# Side-chain substitutions at a nanobody interface with an A/B barrel protein

The site considered here, on a stress-response A/B barrel domain-containing protein from Actinomycetes, poses a problem of mixed chemistry. Its helices and strands place charged and polar groups close to aliphatic and aromatic ones. A binder must cover the nonpolar surface while compensating the polar groups for the water it displaces.

Target sequence: MLRHVVLMNWNHELSVEEAAEVKRVLDDLGAQSPDVVAFSHGPDVGVRANGSDYALVADFDNADGWKAYSKHPAHDVVRGVMGKIVSDQAIVQFQIADSIAGSQ

Starting nanobody sequence: DVQLVESGGGLVQPGGSLRLSCVASGFTLSDSVNGWVRQAPGKGLEWVSYITYNGYTFYADSVEGRFAISRDNAKNTLYLQMNRLKPEDTAVYYCAKEYDDDIDFILPDNMIAGQGTQVTVSS

Structure prediction before any mutation:
Amino acid sequence: MLRHVVLMNWNHELSVEEAAEVKRVLDDLGAQSPDVVAFSHGPDVGVRANGSDYALVADFDNADGWKAYSKHPAHDVVRGVMGKIVSDQAIVQFQIADSIAGSQ
Amino acid sequence: DVQLVESGGGLVQPGGSLRLSCVASGFTLSDSVNGWVRQAPGKGLEWVSYITYNGYTFYADSVEGRFAISRDNAKNTLYLQMNRLKPEDTAVYYCAKEYDDDIDFILPDNMIAGQGTQVTVSS
């Protein structure tokens, strides 16, 4: 399976309304994307200093599943919201065993 | 090879219009997220507008209602119609596409861009 990881930093401190919109559009993306096997996201919990602001983790059967997810109309809504507030991102994709994806 | 060639820039008076064109080669415009970024003198890159796989359009707040992005897939050409131009719109305008591997979020520094076309709005 393919695990897709995105770390994001905001370009300003998000308001409560902005944070709620981020959660809503990402929840909708995960729910509407048929190729997503597992989908998690959330803000840094602040246990460590100097963490990124936000993370998304999505699992797919393969790279074709990720490509379909990235082209899904729900992702266009995400691009519109995130494009205004994200200052930088870091992305990594790596292979995982099915037992790790199934344990979620 | 991916290439983007911009044209249509120039000197125009405030309130005027320009239409920018970008001919793409080495990829199909409808298979990527692409659009226009600009760099004003002494400033960083700013997204102006983009269009996605599904035809979703985004505009920076400063240009919304004045600029219109469009794509002619048969000609593999991207357009930016710029109306009611202001001195603040003076910049080098670049046609740009996202990197093939980085299509989650559109950031100005995550793109392949052409050489740019100068737009100058001055009375």

All structures and effects on binding below are computed, so they are plausible estimates rather than measurements. Residues are numbered sequentially along each chain, without an antibody numbering scheme.

In the starting complex, binder T52, N54 and Y56 gather around target D76, while binder D61 forms a salt bridge with target K84. Binder D104, F105 and L107 reach the target's strands. Each mutant is made from, and compared with, the current lead, which is initially the starting design.

## 1. D102→Y

D102→Y is predicted to be neutral and is not kept. The aspartate only grazes target I91, whereas the tyrosine rests against both I91 and W66. Elsewhere, binder V33 leaves target R79 and binder D104 loses its backbone hydrogen bond to target H75, which may offset the added contact.

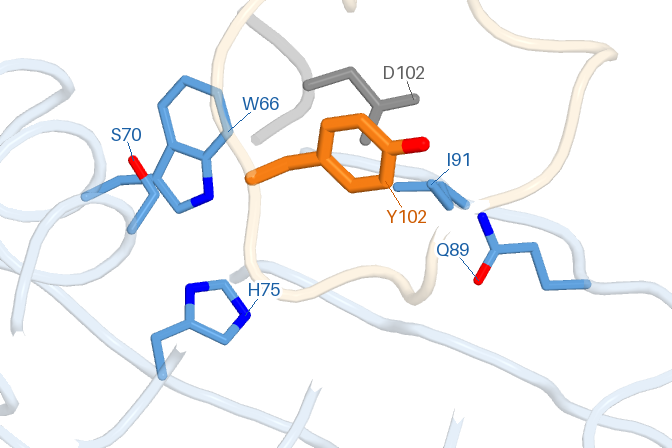
D102→Y near target W66, S70, H75, Q89 and I91, with the old binder laid onto the new pose (old side chain gray, new orange, target residues blue). Only one of the repeated predictions is pictured each time, with dashes for its possible hydrogen bonds; the description keeps to bonds found in a majority of the models.

## 2. T52→V

The prediction for T52→V is strongly deleterious. Threonine lies against target D76 and hydrogen-bonds to it, while the mutant cannot be placed reliably on the target. Valine has nearly the same shape but a methyl in place of the hydroxyl, so the lost bond to the carboxylate is the likely cause.

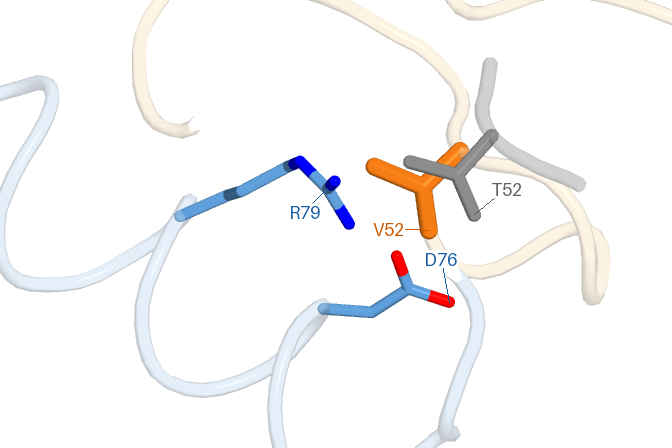
T52→V, shown with target D76 and R79.

## 3. T52→L + D104→T

Together, T52→L + D104→T are predicted to be strongly deleterious. No dependable complex emerges. The original residues hydrogen-bond to separate parts of the target, T52 to target D76 and D104 to target H4 and H75. Losing the hydroxyl at position 52 may suffice, which leaves the effect of D104→T unknown.

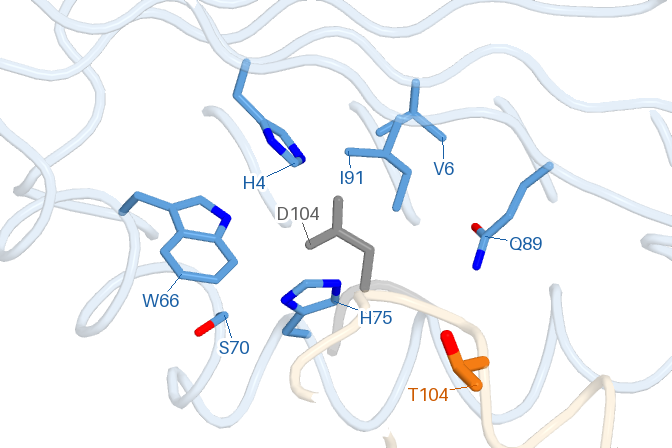
D104→T among target H4, V6, W66, S70, H75, Q89 and I91, with the mutant laid onto the earlier pose.

## 4. Y50→F + D102→Y

Y50→F + D102→Y is computed to be neutral, so the starting design remains the current lead. Binder F50 lacks the hydroxyl that bonds to the backbone of target R79, but its ring leans on that residue. Binder Y102 again meets target W66, while binder F105 loses its backbone hydrogen bond to target Q89. The hydroxyl at position 50 appears dispensable.

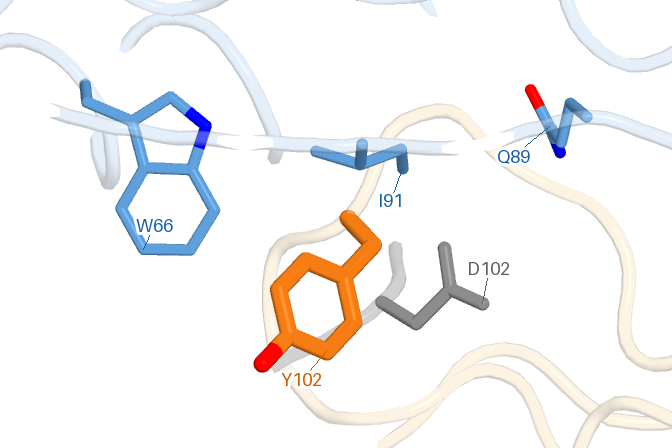
D102→Y beside target W66, Q89 and I91.

## 5. T52→N + I103→L

A strongly deleterious effect is predicted for T52→N + I103→L. The pose is too uncertain to assign new contacts. Asparagine can donate hydrogen bonds, but may not reproduce the geometry of threonine against target D76. Binder I103 only skims target W66, S70, H75 and R79, although its replacement could also contribute.

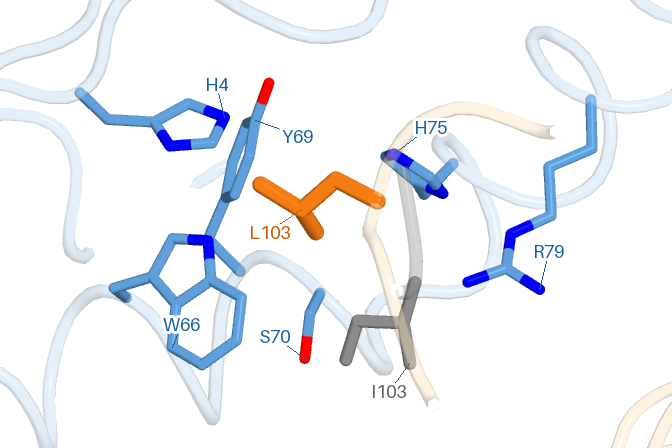
I103→L with target H4, W66, Y69, S70, H75 and R79.

## 6. Y50→F + I103→P

Y50→F + I103→P is predicted to be beneficial, and both substitutions enter the current lead. Where isoleucine makes glancing contact, proline settles against target W66 and S70, and its backbone hydrogen-bonds to target R79. Binder F50 again trades its hydrogen bond for packing against that arginine.

Proline restricts the backbone and may hold the loop in a shape suited to these helices. The neutral result of mutant 4 hints that Y50→F contributes less, but neither substitution is tested alone.

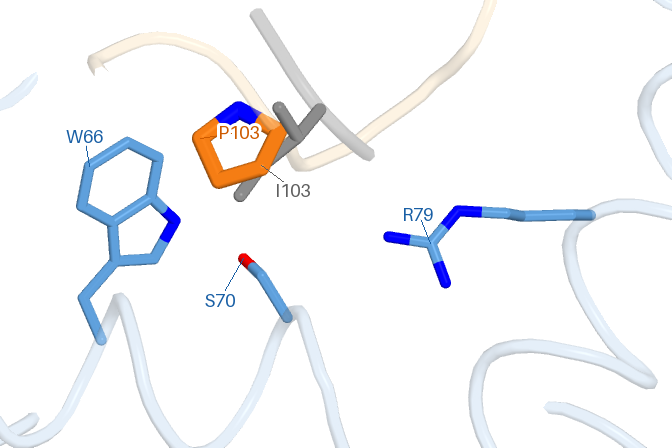
I103→P next to target W66, S70 and R79.

## 7. V33→I + F58→Y

Predicted binding is essentially unchanged by V33→I + F58→Y, and the pair is set aside. Binder I33 touches target R79 as valine does. Binder Y58 keeps the ring contacts with target G80, G83 and K84 and adds a hydrogen bond to the G83 backbone. Such a bond may do little more than replace one made with water.

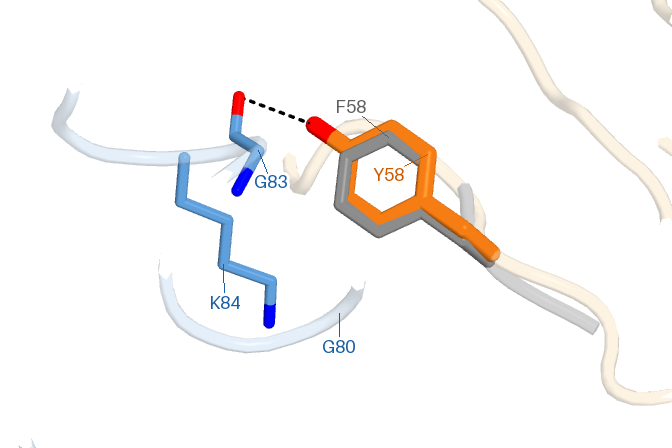
F58→Y alongside target G80, G83 and K84.

## 8. E98→D + D104→R

E98→D + D104→R is expected to be deleterious. Binder R104 lies against target Q89, without the aspartate's hydrogen bonds to target H4 and H75, and position 98 loses its faint contact with target R79. The pose shifts, creating some contacts but separating binder L107 from target D88 and Q89. A long cation plausibly fits poorly where a carboxylate meets histidine, though the substitutions are not separated.

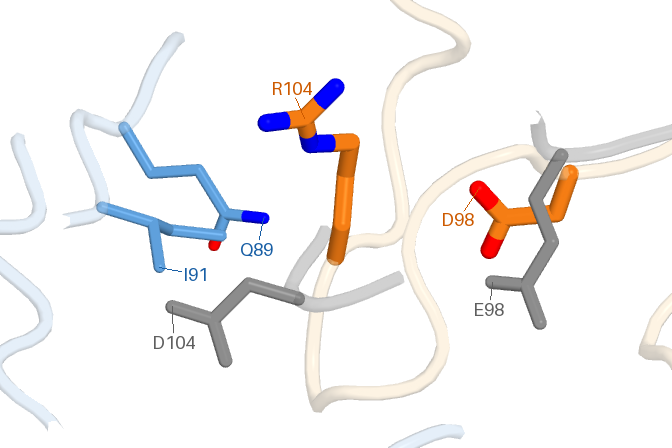
E98→D + D104→R near target Q89 and I91, with the old binder laid onto the new pose.

## 9. F50→Y + L107→P

The pair F50→Y + L107→P is deleterious in the prediction. Tyrosine restores the hydrogen bond to the backbone of target R79, but proline gives up the leucine's contacts with target D88 and Q89. Losing this hold on the strand may outweigh anything the hydroxyl returns.

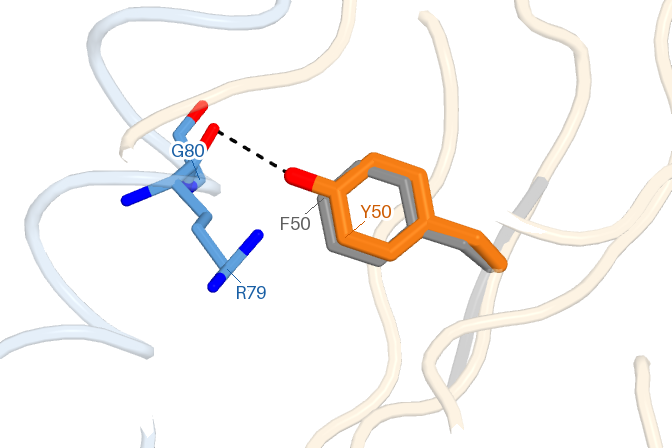
F50→Y with target R79 and G80.

## 10. T52→Y + D104→F

T52→Y + D104→F is predicted to be severely deleterious. No credible binding pose is found. Bulky rings replace the short side chains that hydrogen-bond to target D76 and H4, so crowding and lost polar pairing are both reasonable explanations, at either position.

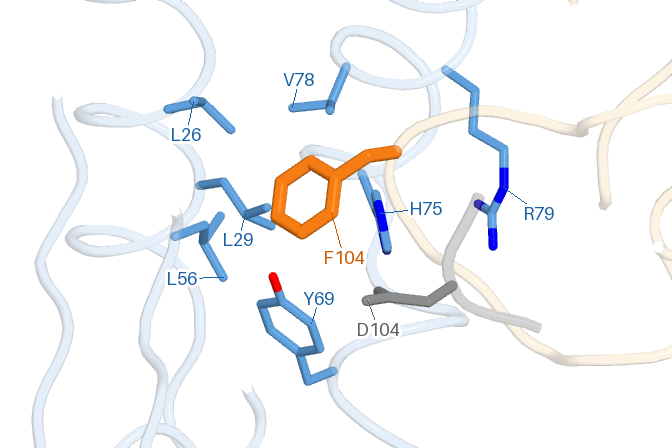
D104→F with target L26, L29, L56, Y69, H75, V78 and R79, the mutant being laid onto the earlier pose.

## 11. Y56→F + L107→F

For Y56→F + L107→F, the computed effect is deleterious. Binder F56 stays on target D76 but exchanges target G80 for V77. Binder F107 makes no lasting contact, whereas leucine reaches target D88 and Q89. Hydrophobicity alone therefore seems insufficient at position 107, although the missing hydroxyl at position 56 may also matter.

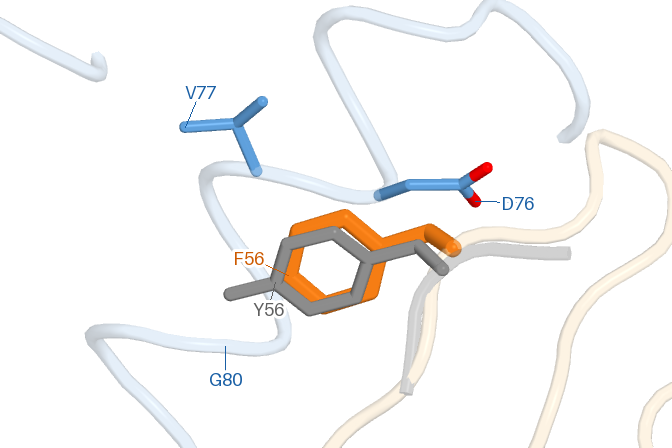
Y56→F beside target D76, V77 and G80.

## 12. F50→Y + P103→D

F50→Y + P103→D is modelled as deleterious. Aspartate hydrogen-bonds to target Q89 but forfeits the proline's fit against target W66 and S70 and its backbone bond to R79. Binder Y50 regains its own bond to the backbone of that arginine. The result agrees with a role for proline in seating the loop, without isolating it.

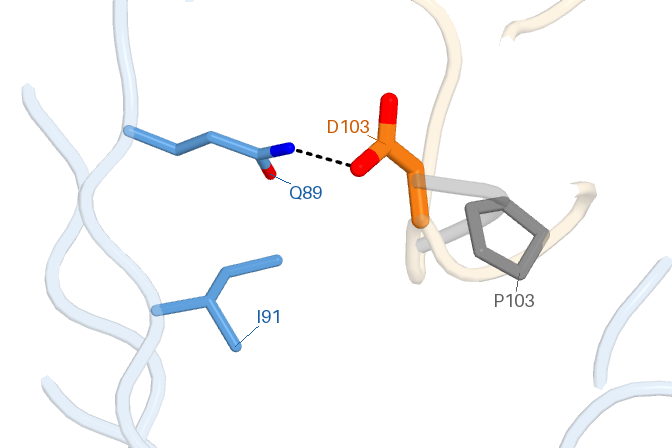
P103→D near target Q89 and I91, with the old binder laid onto the new pose.

## 13. F50→L + F58→N

A deleterious outcome is predicted for F50→L + F58→N. Leucine still meets target R79, but asparagine retains only target G80 from the patch it shares with G83 and K84. Binder W47 gains contact with target K84, apparently without compensating. Glycines leave a helix surface shallow, and a broad ring probably covers it better than a small amide.

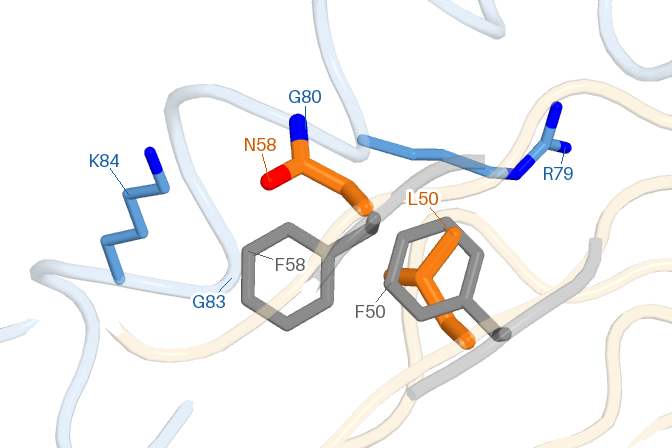
F50→L + F58→N with target R79, G80, G83 and K84.

## 14. T52→L + Y53→F

T52→L + Y53→F is computed to be strongly deleterious. The mutant has no trustworthy pose, so the fate of the contact between binder position 53 and target K71 is unknown. Leucine cannot supply the threonine's hydrogen bond to target D76, and the result matches the other mutants lacking binder T52.

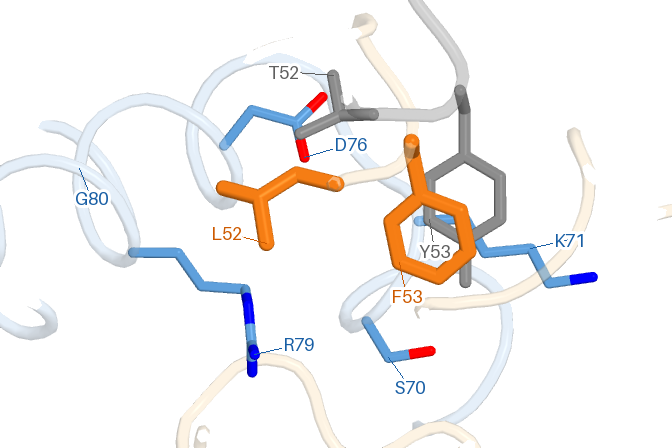
T52→L + Y53→F with target S70, K71, D76, R79 and G80.

## 15. N54→F

On its own, N54→F is predicted to be deleterious. Asparagine touches target P73 and hydrogen-bonds to D76. Phenylalanine spreads over target K71, H72 and P73 but cannot make that bond. The wider contact apparently fails to repay the loss of a polar partner for the carboxylate.

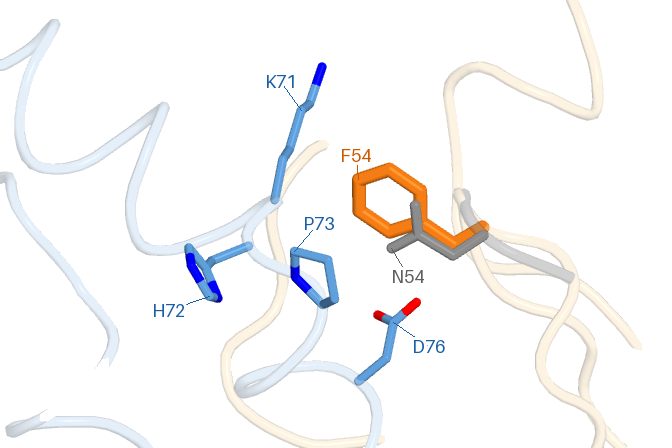
N54→F near target K71, H72, P73 and D76.

## 16. F58→Y + D102→Y

The predicted effect of F58→Y + D102→Y is beneficial, and this mutant becomes the current lead. Binder D102 merely brushes target W66, whereas tyrosine lies along W66, K67, S70 and K71, where an indole and lysine methylenes offer surface for a ring. Binder Y58 keeps target G80 and K84 but leaves G83, and binder F105 gains target V86.

Both substitutions appear earlier in neutral mutants. Binder P103, absent from mutants 1 and 4, may now orient Y102 toward the helix, but the gain can be assigned only to the pair.

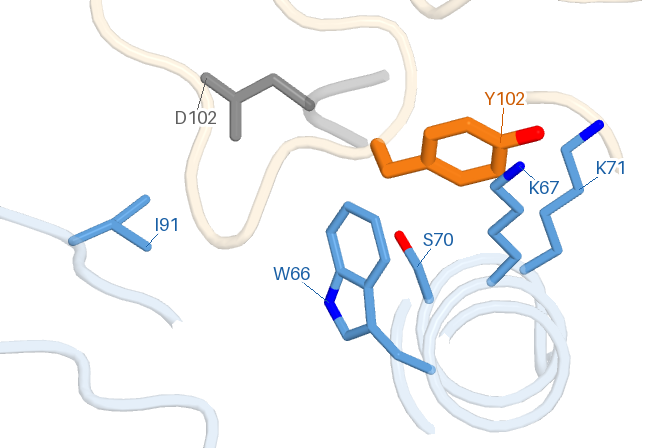
D102→Y with target W66, K67, S70, K71 and I91.

## 17. L107→P + D109→T

L107→P + D109→T is expected to be deleterious. Leucine covers target V86, D88 and Q89, while proline only grazes target R79 and G83. Its neighbours also withdraw, binder F105 from target V86 and binder I106 from target R79, suggesting a distorted loop. Position 109 has no persistent target contact in either form, though an indirect effect remains possible.

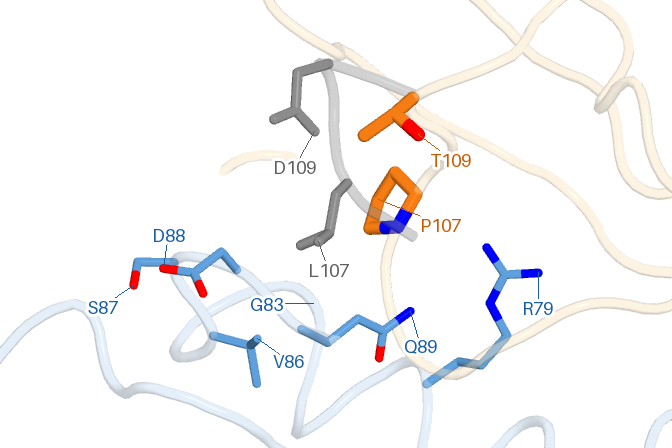
L107→P + D109→T with target R79, G83, V86, S87, D88 and Q89.

## 18. D104→E

D104→E is predicted to be beneficial and joins the current lead. Glutamate preserves the hydrogen bond to target H4 and the backbone bond to H75, and adds a hydrogen bond to target Y69. Its packing covers target H4, V6, Y69 and H75, where aspartate meets V6 and I91. The extra methylene probably lets the same charge reach further into the site, outweighing the lost contact between binder Y56 and target G80.

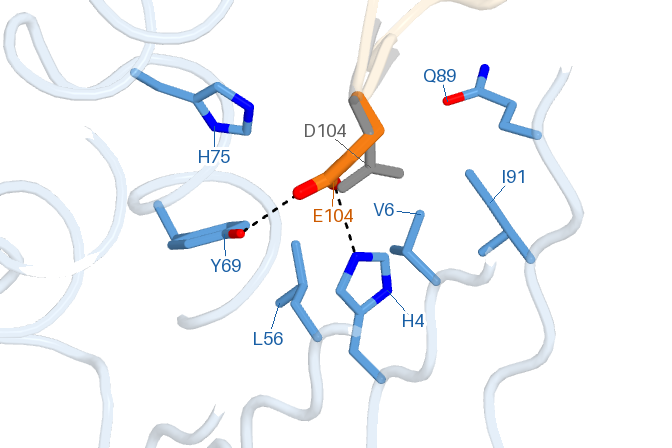
D104→E among target H4, V6, L56, Y69, H75, Q89 and I91.

## The resulting design and the preferences of the site

The best design carries Y50→F + F58→Y + D102→Y + I103→P + D104→E. Its predicted improvement over the start is large, although confidence in the modelled interface is moderate.

Final sequence: DVQLVESGGGLVQPGGSLRLSCVASGFTLSDSVNGWVRQAPGKGLEWVSFITYNGYTYYADSVEGRFAISRDNAKNTLYLQMNRLKPEDTAVYYCAKEYDDYPEFILPDNMIAGQGTQVTVSS

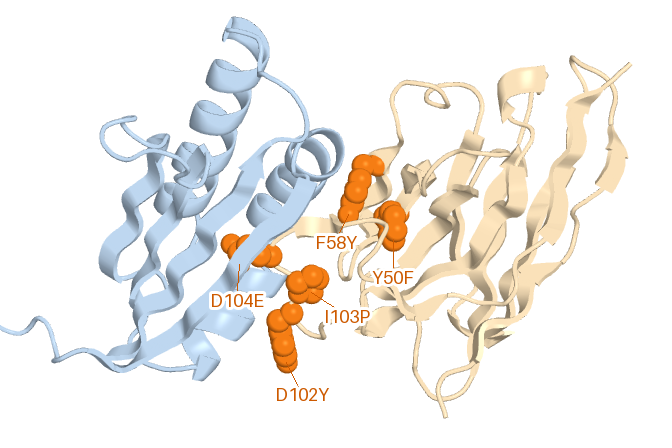
The whole final complex, with the target pale blue, the binder pale orange and the side chains that differ from the start as orange spheres.

The predictions favor small hydrogen-bonding partners for target D76, namely threonine at binder position 52 and asparagine at 54. At binder position 104 they favor a carboxylate long enough to reach both target H4 and Y69. Along the helices, the preferred combination is proline at binder position 103, tyrosine at 102 and aromatic rings at 50 and 58, although this evidence comes from paired substitutions.

Toward the strands, the favored designs keep binder L107 against target V86, D88 and Q89. They also retain binder F105 among target M8, V78, M82 and V86, and the salt bridge from binder D61 to target K84, though neither is tested by substitution.

Above all, the predictions argue against replacing binder T52. They also disfavor phenylalanine at binder position 54 and, less directly, arginine, threonine or phenylalanine at 104, aspartate at 103, and proline or phenylalanine at 107. Added surface contact is favored where it leaves the hydrogen bonds to target D76 and H4 intact.